The surface covered by this nanobody lay on ClpS, the adapter protein of the ATP-dependent Clp protease, from a Caldilineaceae bacterium. It comprised an acidic loop, the helices beside it and part of the N-terminal segment. All structures and binding outcomes described here were computed, and none was measured.

Target sequence: MVERMDVETFLSVAMNQDDPAAAVTVPGPDIATADPEVVTDRPPADVTAPLYKVLIHNDDVTPLDYVIRILRRIFMLSQELAEHVAETAHNEEVAIVVIRPRPEAEKLVGAARLQSRADGYPLTFSLEPDE

Starting nanobody: QVQLVESGGGLVQAGGSLRLSCAASGFFFLFAGEYWYRQAPGKEREWVAAIESRTGDTRYADSVKGRFTISRDNAKNTVYLQMNSLKPEDTAVYYCNVRRRLFNKKEEEYWGQGTQVTVSA

The predicted pose of the binder on its target:
Amino acid sequence: MVERMDVETFLSVAMNQDDPAAAVTVPGPDIATADPEVVTDRPPADVTAPLYKVLIHNDDVTPLDYVIRILRRIFMLSQELAEHVAETAHNEEVAIVVIRPRPEAEKLVGAARLQSRADGYPLTFSLEPDE
Amino acid sequence: QVQLVESGGGLVQAGGSLRLSCAASGFFFLFAGEYWYRQAPGKEREWVAAIESRTGDTRYADSVKGRFTISRDNAKNTVYLQMNSLKPEDTAVYYCNVRRRLFNKKEEEYWGQGTQVTVSA
């Protein structure tokens, strides 16, 4: 009997387990961070500062495992949260990645755009006030 | 660009063993299905074994269960097919196949060039 394995069956189960992707030889966030302001000798950002949603947008080009890698490495999400965000963006066309003060949100989006463009993907992020 | 390169094929006597390798380059496969297929002369290409990259879950065609083992080395981005107790009917070109999901859940599929396995009686 010769059968072709249905990849949909396999991939649907893949989302329920931690992936050592962060431990493998993938490009991490580059030193493209231009601002060392997160050095420990400064106080935390002002808690009254306006917060912004970082939004990730669905596309039909970027590999799913690449999206998860960007979310984990640049936005520091857990595997489970990164998977949830990616699933939300697939279903709703857009998902909230993190909510941060504007300077931090802009740095994160900049790093993610820079890395994804260097890797040849059109992965798109935007900012929206968190009201 | 993803490239798949098979190796490890050759001539072996019935009852022998071979280990096939499929090395992937271009990126790591995190949410991918990885497959071995084979095509014997005059026959349709048939599925042999599968491994899911993230979970390590494996499945086998009935004709190879208990004799073949698929595995993955994530550090080397390489999939293996350990073939034991080989029979003349295992003679075929063996192909590595990878399918990965895109952000929009569409799939991309990649094939290797194939490696010949010949099992003599």
């Amino acid at each position: 009997m010769v059968e072709r394995m249905d990849v949909e069956t396999f991939l649907s189960v893949a989302m329920n387990q931690d992936d050592p992707a962060a431990a493998v030889t993938v490009p991490g966030p580059d030193i493209a961070t231009a601002d060392p302001e997160v050095v420990t000798d400064r106080p935390p950002a002002d808690v009254t500062a306006p917060l912004y949603k970082v939004l990730i947008h669905n596309d039909d080009v970027t590999p799913l495992d690449y999206v998860i890698r960007i979310l984990r490495r640049i936005f520091m999400l857990s595997q489970e949260l990164a998977e949830h965000v990616a699933e939300t963006a697939h279903n709703e066309e857009v998902a909230i990645v993190v909510i941060r003060p504007r300077p931090e949100a802009e740095k994160l989006v900049g790093a993610a755009r820079l890395q994804s463009r260097a890797d040849g993907y059109p992965l798109t992020f935007s900012l929206e006030p968190d009201e | 660009q993803v490239q798949l390169v098979e190796s490890g094929g050759g001539l072996v006597q019935a009852g022998g063993s071979l280990r096939l390798s499929c090395a992937a380059s271009g990126f790591f496969f995190l949410f991918a299905g990885e497959y071995w297929y084979r095509q014997a002369p005059g026959k349709e290409r048939e599925w042999v074994a599968a491994i899911e990259s993230r979970t390590g879950d494996t499945r086998y065609a009935d004709s190879v269960k208990g004799r073949f083992t698929i595995s993955r080395d994530n550090a080397k981005n390489t999939v293996y097919l350990q073939m034991n107790s080989l029979k003349p009917e295992d003679t075929a070109v063996y192909y590595c196949n990878v399918r990965r999901r895109l952000f929009n859940k569409k799939e991309e599929e990649y094939w290797g060039q194939g490696t010949q396995v010949t099992v003599s009686a």

Residues are numbered sequentially along each chain, without an antibody numbering scheme. In the starting model, the nanobody's CDR3 ran along the target loop from Asn58 to Pro63, CDR1 lay near target Asp65, and CDR2 reached target Phe10 and Glu83. Each mutant was made from the baseline, the best design up to that point, and compared with it.

## Mutant 1: F29G and K105R

With F29G and K105R, interaction with the target was predicted to be favoured. In CDR1, Phe29 had only grazed target Asp65, and Gly29 stayed just as marginal, near Asp65 and Arg69. In CDR3, Lys105 had formed a salt bridge with target Glu87 and rested against His90. Arg105 kept only the His90 contact in this model. Elsewhere, binder Leu102 gained contact with target Val61, while binder Leu30 stopped resting on Asp65.

Removing a large, underused ring may have let the loops settle differently, but neither mutation could be credited alone. Both were carried into the baseline.

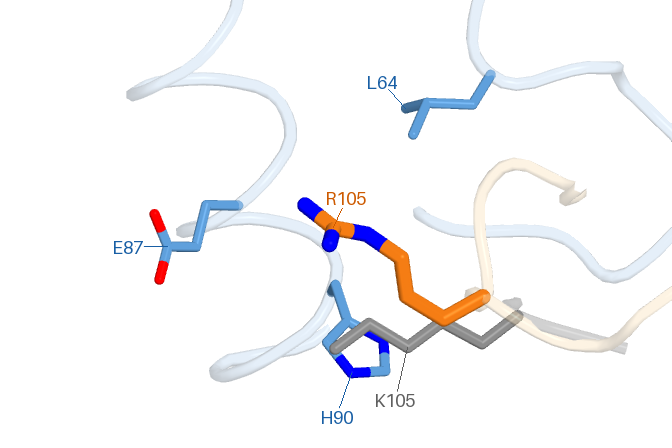
K105R beside target Leu64, Glu87 and His90, with the old side chain in gray, the new one in orange and target residues in blue. Here and below, any dashes link polar atoms that lie close in one sampled model; the text goes by what most predictions agree on, which may be fewer bonds.

## Mutant 2: F103L

The predicted effect of F103L on binding, judged against the baseline, was a reduction. Phe103 of CDR3 had filled a pocket lined by target Ile56, His57, Asn58, Val67, Ala86, Ala89 and Leu123, with a backbone hydrogen bond to Thr62. The leucine mutant could not be placed reliably on the target. Leucine is hydrophobic too, so the pocket probably needed the size and flat shape of the ring. Phe103 stayed.

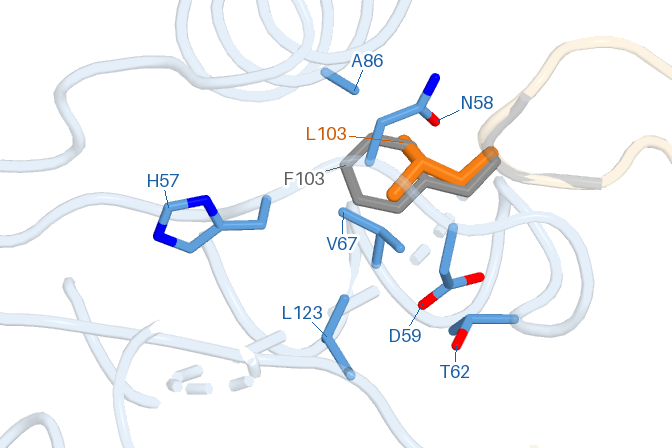
F103L among target His57, Asn58, Asp59, Thr62, Val67, Ala86 and Leu123.

## Mutant 3: L102S

At a first look, L102S seemed to hurt predicted binding badly. Leu102 of CDR3 had leaned against target Val61, and with serine the modelling reached no dependable binding arrangement. A small polar side chain cannot cover an exposed valine as leucine does, and that cover may also have steadied the neighbouring Phe103. The mutation was discarded.

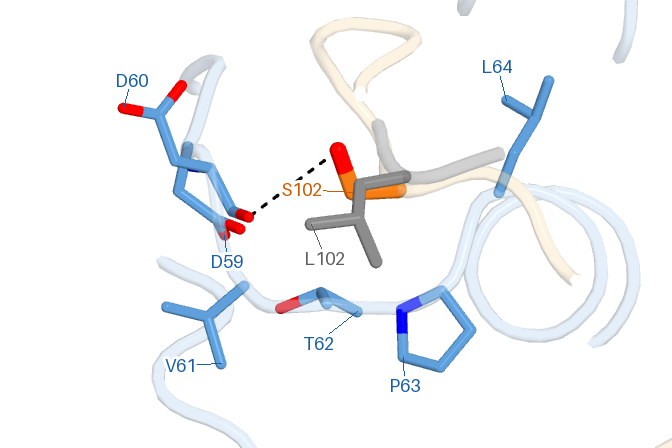
L102S beside the target stretch from Asp59 to Leu64.

## Mutant 4: D57E and R59Q

Once D57E and R59Q were made, the binder was expected to grip the target about as tightly as the baseline did. In CDR2, Asp57 had brushed target Phe10 and Arg59 had lain against target Met5. Neither replacement held a consistent contact. The binder shifted, and its Leu102 lost touch with target Val61. The even result suggested that these CDR2 contacts contributed little, and the baseline was retained.

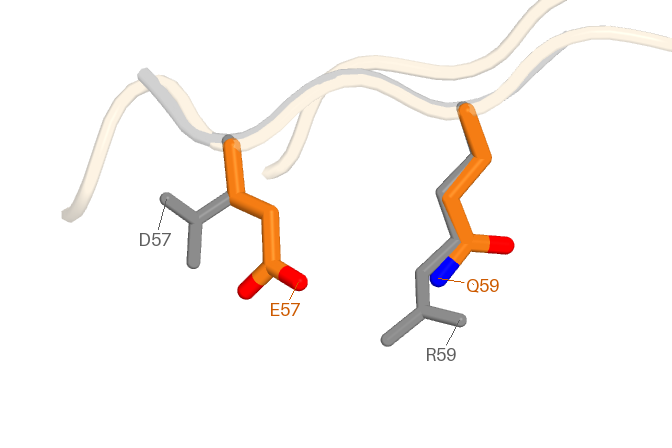
R59Q and D57E, with the old binder laid onto the new pose and no target residue close enough to be drawn.

## Mutant 5: N104S

The N104S mutant brought no gain and no loss in predicted binding. Asn104 of CDR3 had rested on target Asp59 and Asp60, hydrogen bonding through its backbone to Asn58 and Asp59. Ser104 kept those bonds and added others to Asp60 and His90, but no longer nestled against Asp59. The pose moved, bringing binder Phe28 onto target Tyr66. Much of this position's hold seemed to come from the backbone, which either small polar residue could supply. Asn104 was kept.

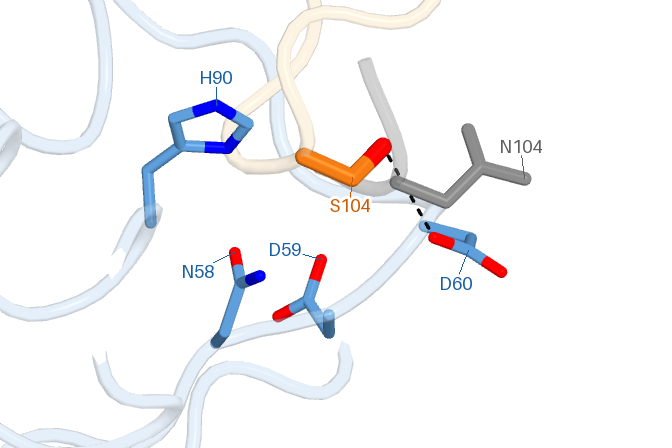
N104S near target Asn58, Asp59, Asp60 and His90, with the old binder laid onto the new pose.

## Mutant 6: L30M and F103L

The mutant combining L30M and F103L was predicted to bind less avidly than the baseline. Leu30 of CDR1 had made a backbone hydrogen bond to target Asp65, and Phe103 had occupied the pocket. No trustworthy complex emerged. F103L had already done similar harm alone, so methionine evidently offered no rescue, though its own effect remained unknown. Neither mutation was kept.

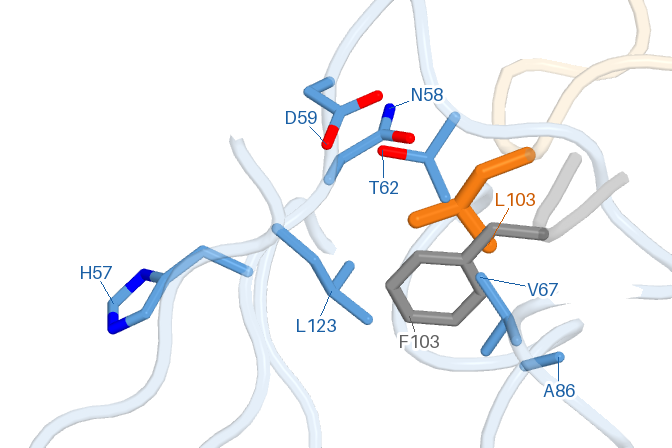
F103L in the pocket formed by target His57, Asn58, Asp59, Thr62, Val67, Ala86 and Leu123.

## Mutant 7: R100Y and E107T

With R100Y and E107T, the modelled interaction was strongly favoured. Both sites lay in CDR3. Tyr100 rested on target Pro63, as Arg100 had, while Thr107 met target Leu11 where Glu107 had met Val7. CDR1 also engaged more fully: Phe27 reached target Pro63, and Phe28 settled against Tyr66 and formed a backbone hydrogen bond to Tyr121.

Aromatic rings stack well on proline, and threonine suits a hydrophobic neighbour better than a charged glutamate does. Either could have contributed, as could the new CDR1 contacts. Both mutations joined the baseline.

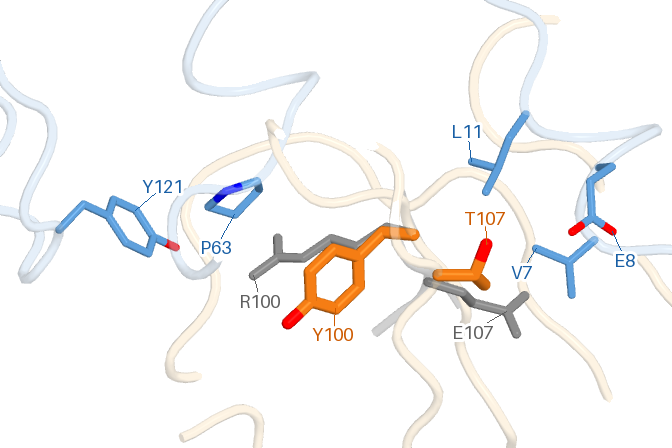
E107T and R100Y with target Val7, Glu8, Leu11, Pro63 and Tyr121.

## Mutant 8: R101L

Judged against the new baseline, the computed effect of R101L on binding was an improvement. Arg101 of CDR3 had lain against target Leu64 and shared a backbone hydrogen bond with it. Leu101 preserved both interactions and also reached target Leu11. The likely benefit was a nonpolar side chain bridging these leucines in place of a charged one. R101L was carried forward.

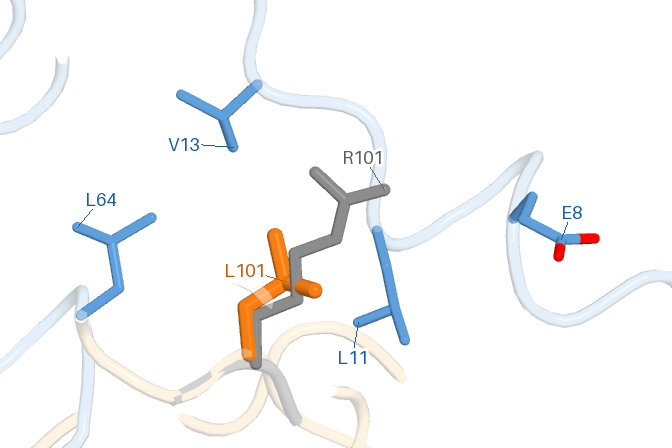
R101L among target Glu8, Leu11, Val13 and Leu64.

## Mutant 9: N104S

On this baseline, N104S seemed neutral for predicted binding. Serine preserved the backbone hydrogen bonds that Asn104 made to target Asn58, Asp59 and His90. It again gained a hydrogen bond to Asp60 while giving up close contact with the Asp59 side of the loop. The binder shifted, and its Leu101 slipped off target Leu11. An added hydrogen bond thus brought no net benefit, and Asn104 remained.

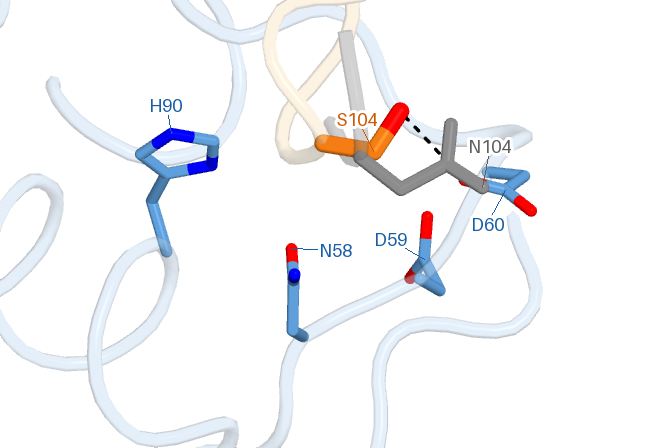
N104S alongside target Asn58, Asp59, Asp60 and His90.

## Mutant 10: F28L and L102W

Once F28L and L102W were made, the binder was expected to grip far more loosely than the baseline. Phe28 of CDR1 had sat against target Tyr66, Asp119 and Tyr121, while Leu102 had covered target Asp60 and Val61. The mutant found no convincing placement. Leucine may have been a poor substitute for a ring among tyrosines, or tryptophan too bulky beside the target loop. The pair left these explanations unresolved and was set aside.

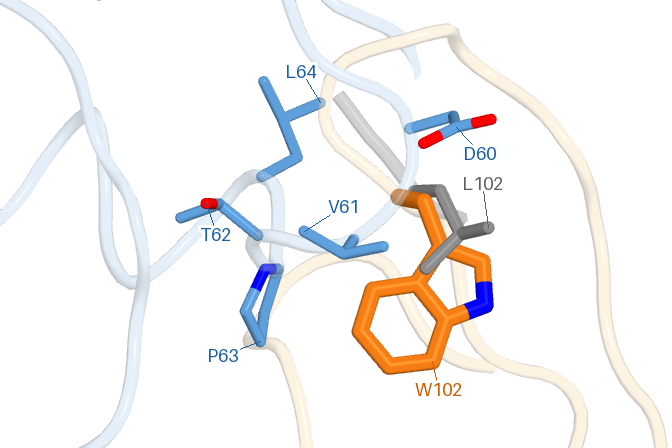
L102W next to target Asp60, Val61, Thr62, Pro63 and Leu64.

## Mutant 11: E52S

The E52S mutant was one to drop, with weaker predicted binding. Glu52 of CDR2 had no lasting target contact in the baseline, whereas Ser52 touched target Phe10. As the pose shifted, binder Phe31 gained contact with target Met15, Leu64 and Asp65. However, binder Phe27 left target Pro63, and Phe28 lost both Asp119 and its hydrogen bond to Tyr121. The exchange was apparently a poor one, although the contacts did not explain why this mutation moved the binder.

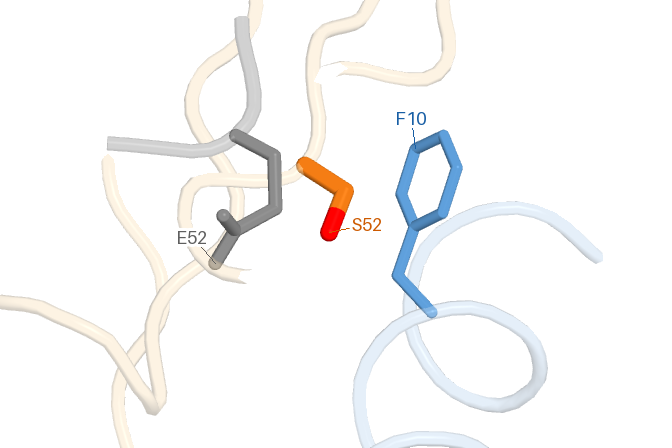
E52S near target Phe10.

## Mutant 12: Y100S and F103H

The mutant carrying Y100S and F103H was predicted to bind much less avidly than the baseline. Ser100 scarcely reached target Pro63, which tyrosine had covered. His103 kept the backbone bond to target Thr62 and added a hydrogen bond to the His57 backbone, but lost Ile56, Ala86, Ala89 and Leu123. The binder moved, separating its Leu101 from target Leu11. Both replacements were smaller and more polar, and either could have cost important hydrophobic contact. Neither was adopted.

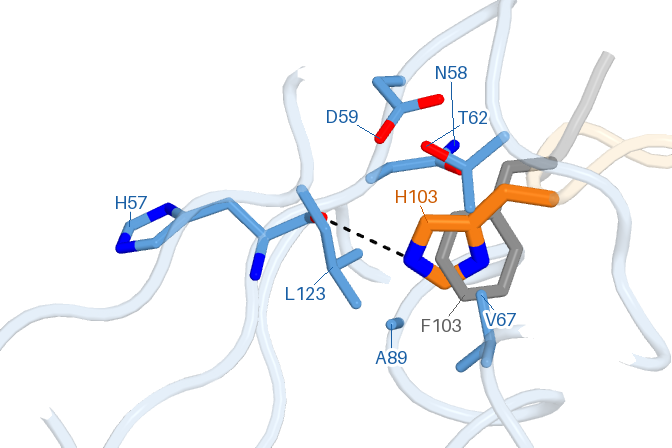
F103H among target His57, Asn58, Asp59, Thr62, Val67, Ala89 and Leu123.

## Mutant 13: G29V and R99Y

With G29V and R99Y, interaction with the target was predicted to be strongly disfavoured. Val29, like the glycine before it, only skimmed target Asp65. In CDR3, Arg99 had rested on target Leu11, whereas Tyr99 lay against Arg4 and Val7 and hydrogen bonded to Arg4. In the shifted pose, framework Trp47 met target Glu3, but binder Phe28 came away from Tyr66, Asp119 and Tyr121.

Valine may have restricted CDR1, or tyrosine may have drawn the binder toward the target's N-terminus. The baseline stood.

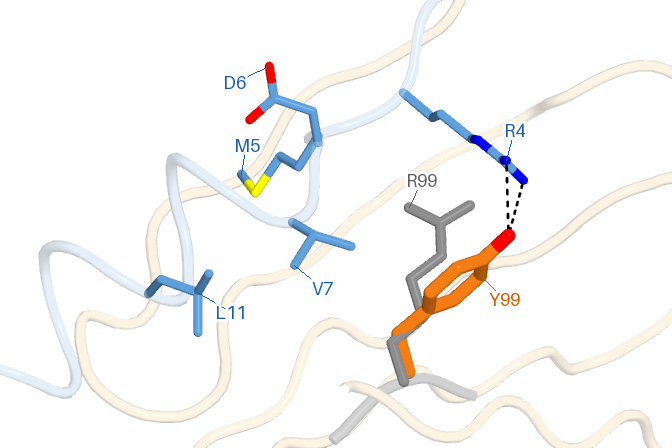
R99Y with target Arg4, Met5, Asp6, Val7 and Leu11.

## Mutant 14: E52D and R99K

The modelled effect of E52D and R99K was a reduction in binding relative to the baseline. Asp52, like Glu52, made no persistent target contact, and Lys99 lost the contact that arginine had with target Leu11. The binder shifted, its Leu101 also left Leu11, and its Asn104 lost the backbone bond to target Asn58. Both mutations conserved charge, suggesting that length or shape mattered at one or both sites. They were discarded.

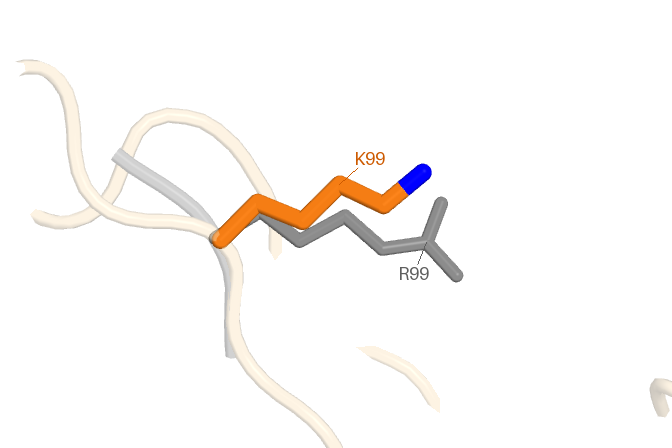
R99K, with the old binder laid onto the new pose and no target residue near enough to be drawn.

## Mutant 15: L101R and F103V

Together, L101R and F103V seemed to damage predicted binding severely. Leu101 had bridged target Leu11 and Leu64, and Phe103 had filled the pocket. Without them, the binder's position could not be modelled with confidence. L101R undid an earlier gain, and valine offered even less bulk than the leucine already tried at 103, so both plausibly contributed. The baseline was unchanged.

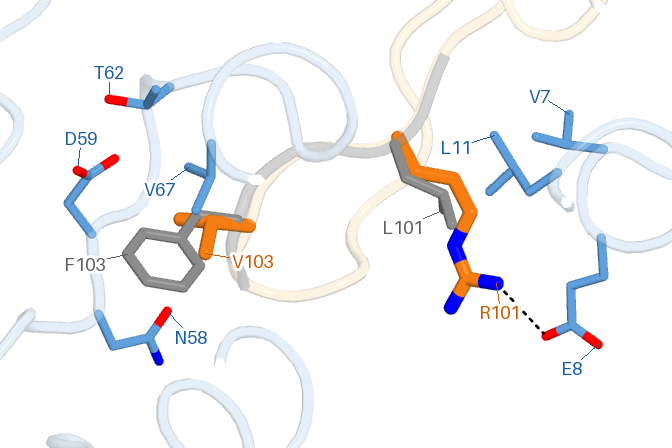
F103V and L101R with target Val7, Glu8, Leu11, Asn58, Asp59, Thr62 and Val67.

## Mutant 16: Y100D and L102S

Once Y100D and L102S were made, the binder was expected to hold the target far more loosely than the baseline did. Asp100 hardly met target Pro63. Ser102 hydrogen bonded to the backbone of target Asp60, but lost leucine's cover of Asp60 and Val61. In the altered pose, binder Asn104 gained hydrogen bonds to target Asn58 and Asp60 while leaving Asp59, and binder Leu101 lost target Leu11 and its side-chain contact with Leu64.

The new polar bonds apparently could not repay the lost hydrophobic contact. L102S had been damaging alone, so the share due to Y100D was uncertain. Neither was kept.

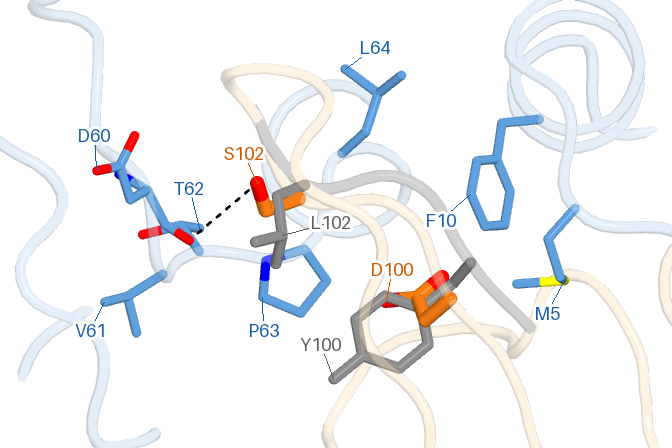
L102S and Y100D with target Met5, Phe10 and the stretch from Asp60 to Leu64.

## The resulting design and the target's preferences

The best design overall was mutant 8, which carried F29G, R100Y, R101L, K105R and E107T. Its predicted binding was far better than that of the starting nanobody, and its interface was modelled with moderate confidence.

Final nanobody: QVQLVESGGGLVQAGGSLRLSCAASGFFGLFAGEYWYRQAPGKEREWVAAIESRTGDTRYADSVKGRFTISRDNAKNTVYLQMNSLKPEDTAVYYCNVRYLLFNRKTEEYWGQGTQVTVSA

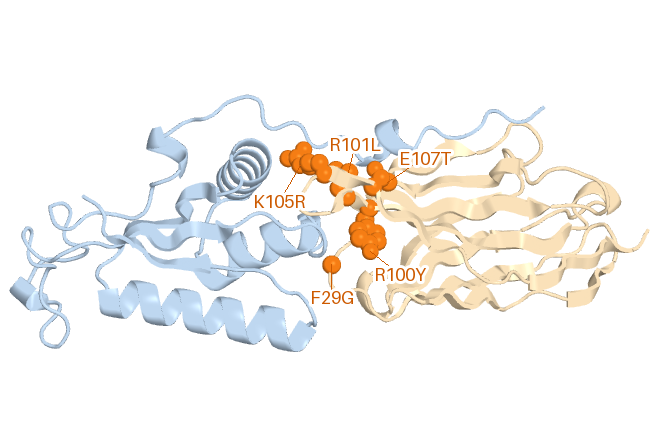
The whole final complex, with the target in pale blue, the binder in pale orange and side chains that differ from the start as orange spheres.

The predictions favoured a largely hydrophobic CDR3 laid along the target loop and secured by backbone hydrogen bonds to Asp59, Thr62 and Leu64. Binder Phe103 filled the pocket by target Val67, Ala86, Ala89 and Leu123, Leu102 covered target Val61, and Leu101 bridged target Leu11 and Leu64. Single mutations supported each of these choices. Tyr100 on target Pro63, Thr107 on target Leu11 and Phe28 among the target tyrosines also belonged to the favoured arrangement, although those positions were only varied in pairs.

Polar residues fitted at the margins. Position 104 accepted asparagine or serine, and Arg105 lay against target Leu64 and His90, with a salt bridge to Glu87 in the final model. The predictions supported keeping Glu52 despite its lack of direct contact and, more tentatively, Gly29 and Arg99. They argued against shrinking Phe103, placing small polar residues at 100 or 102, restoring arginine at 101, and trading Phe28's contacts or the hydrophobic cover of the target loop for new contacts elsewhere.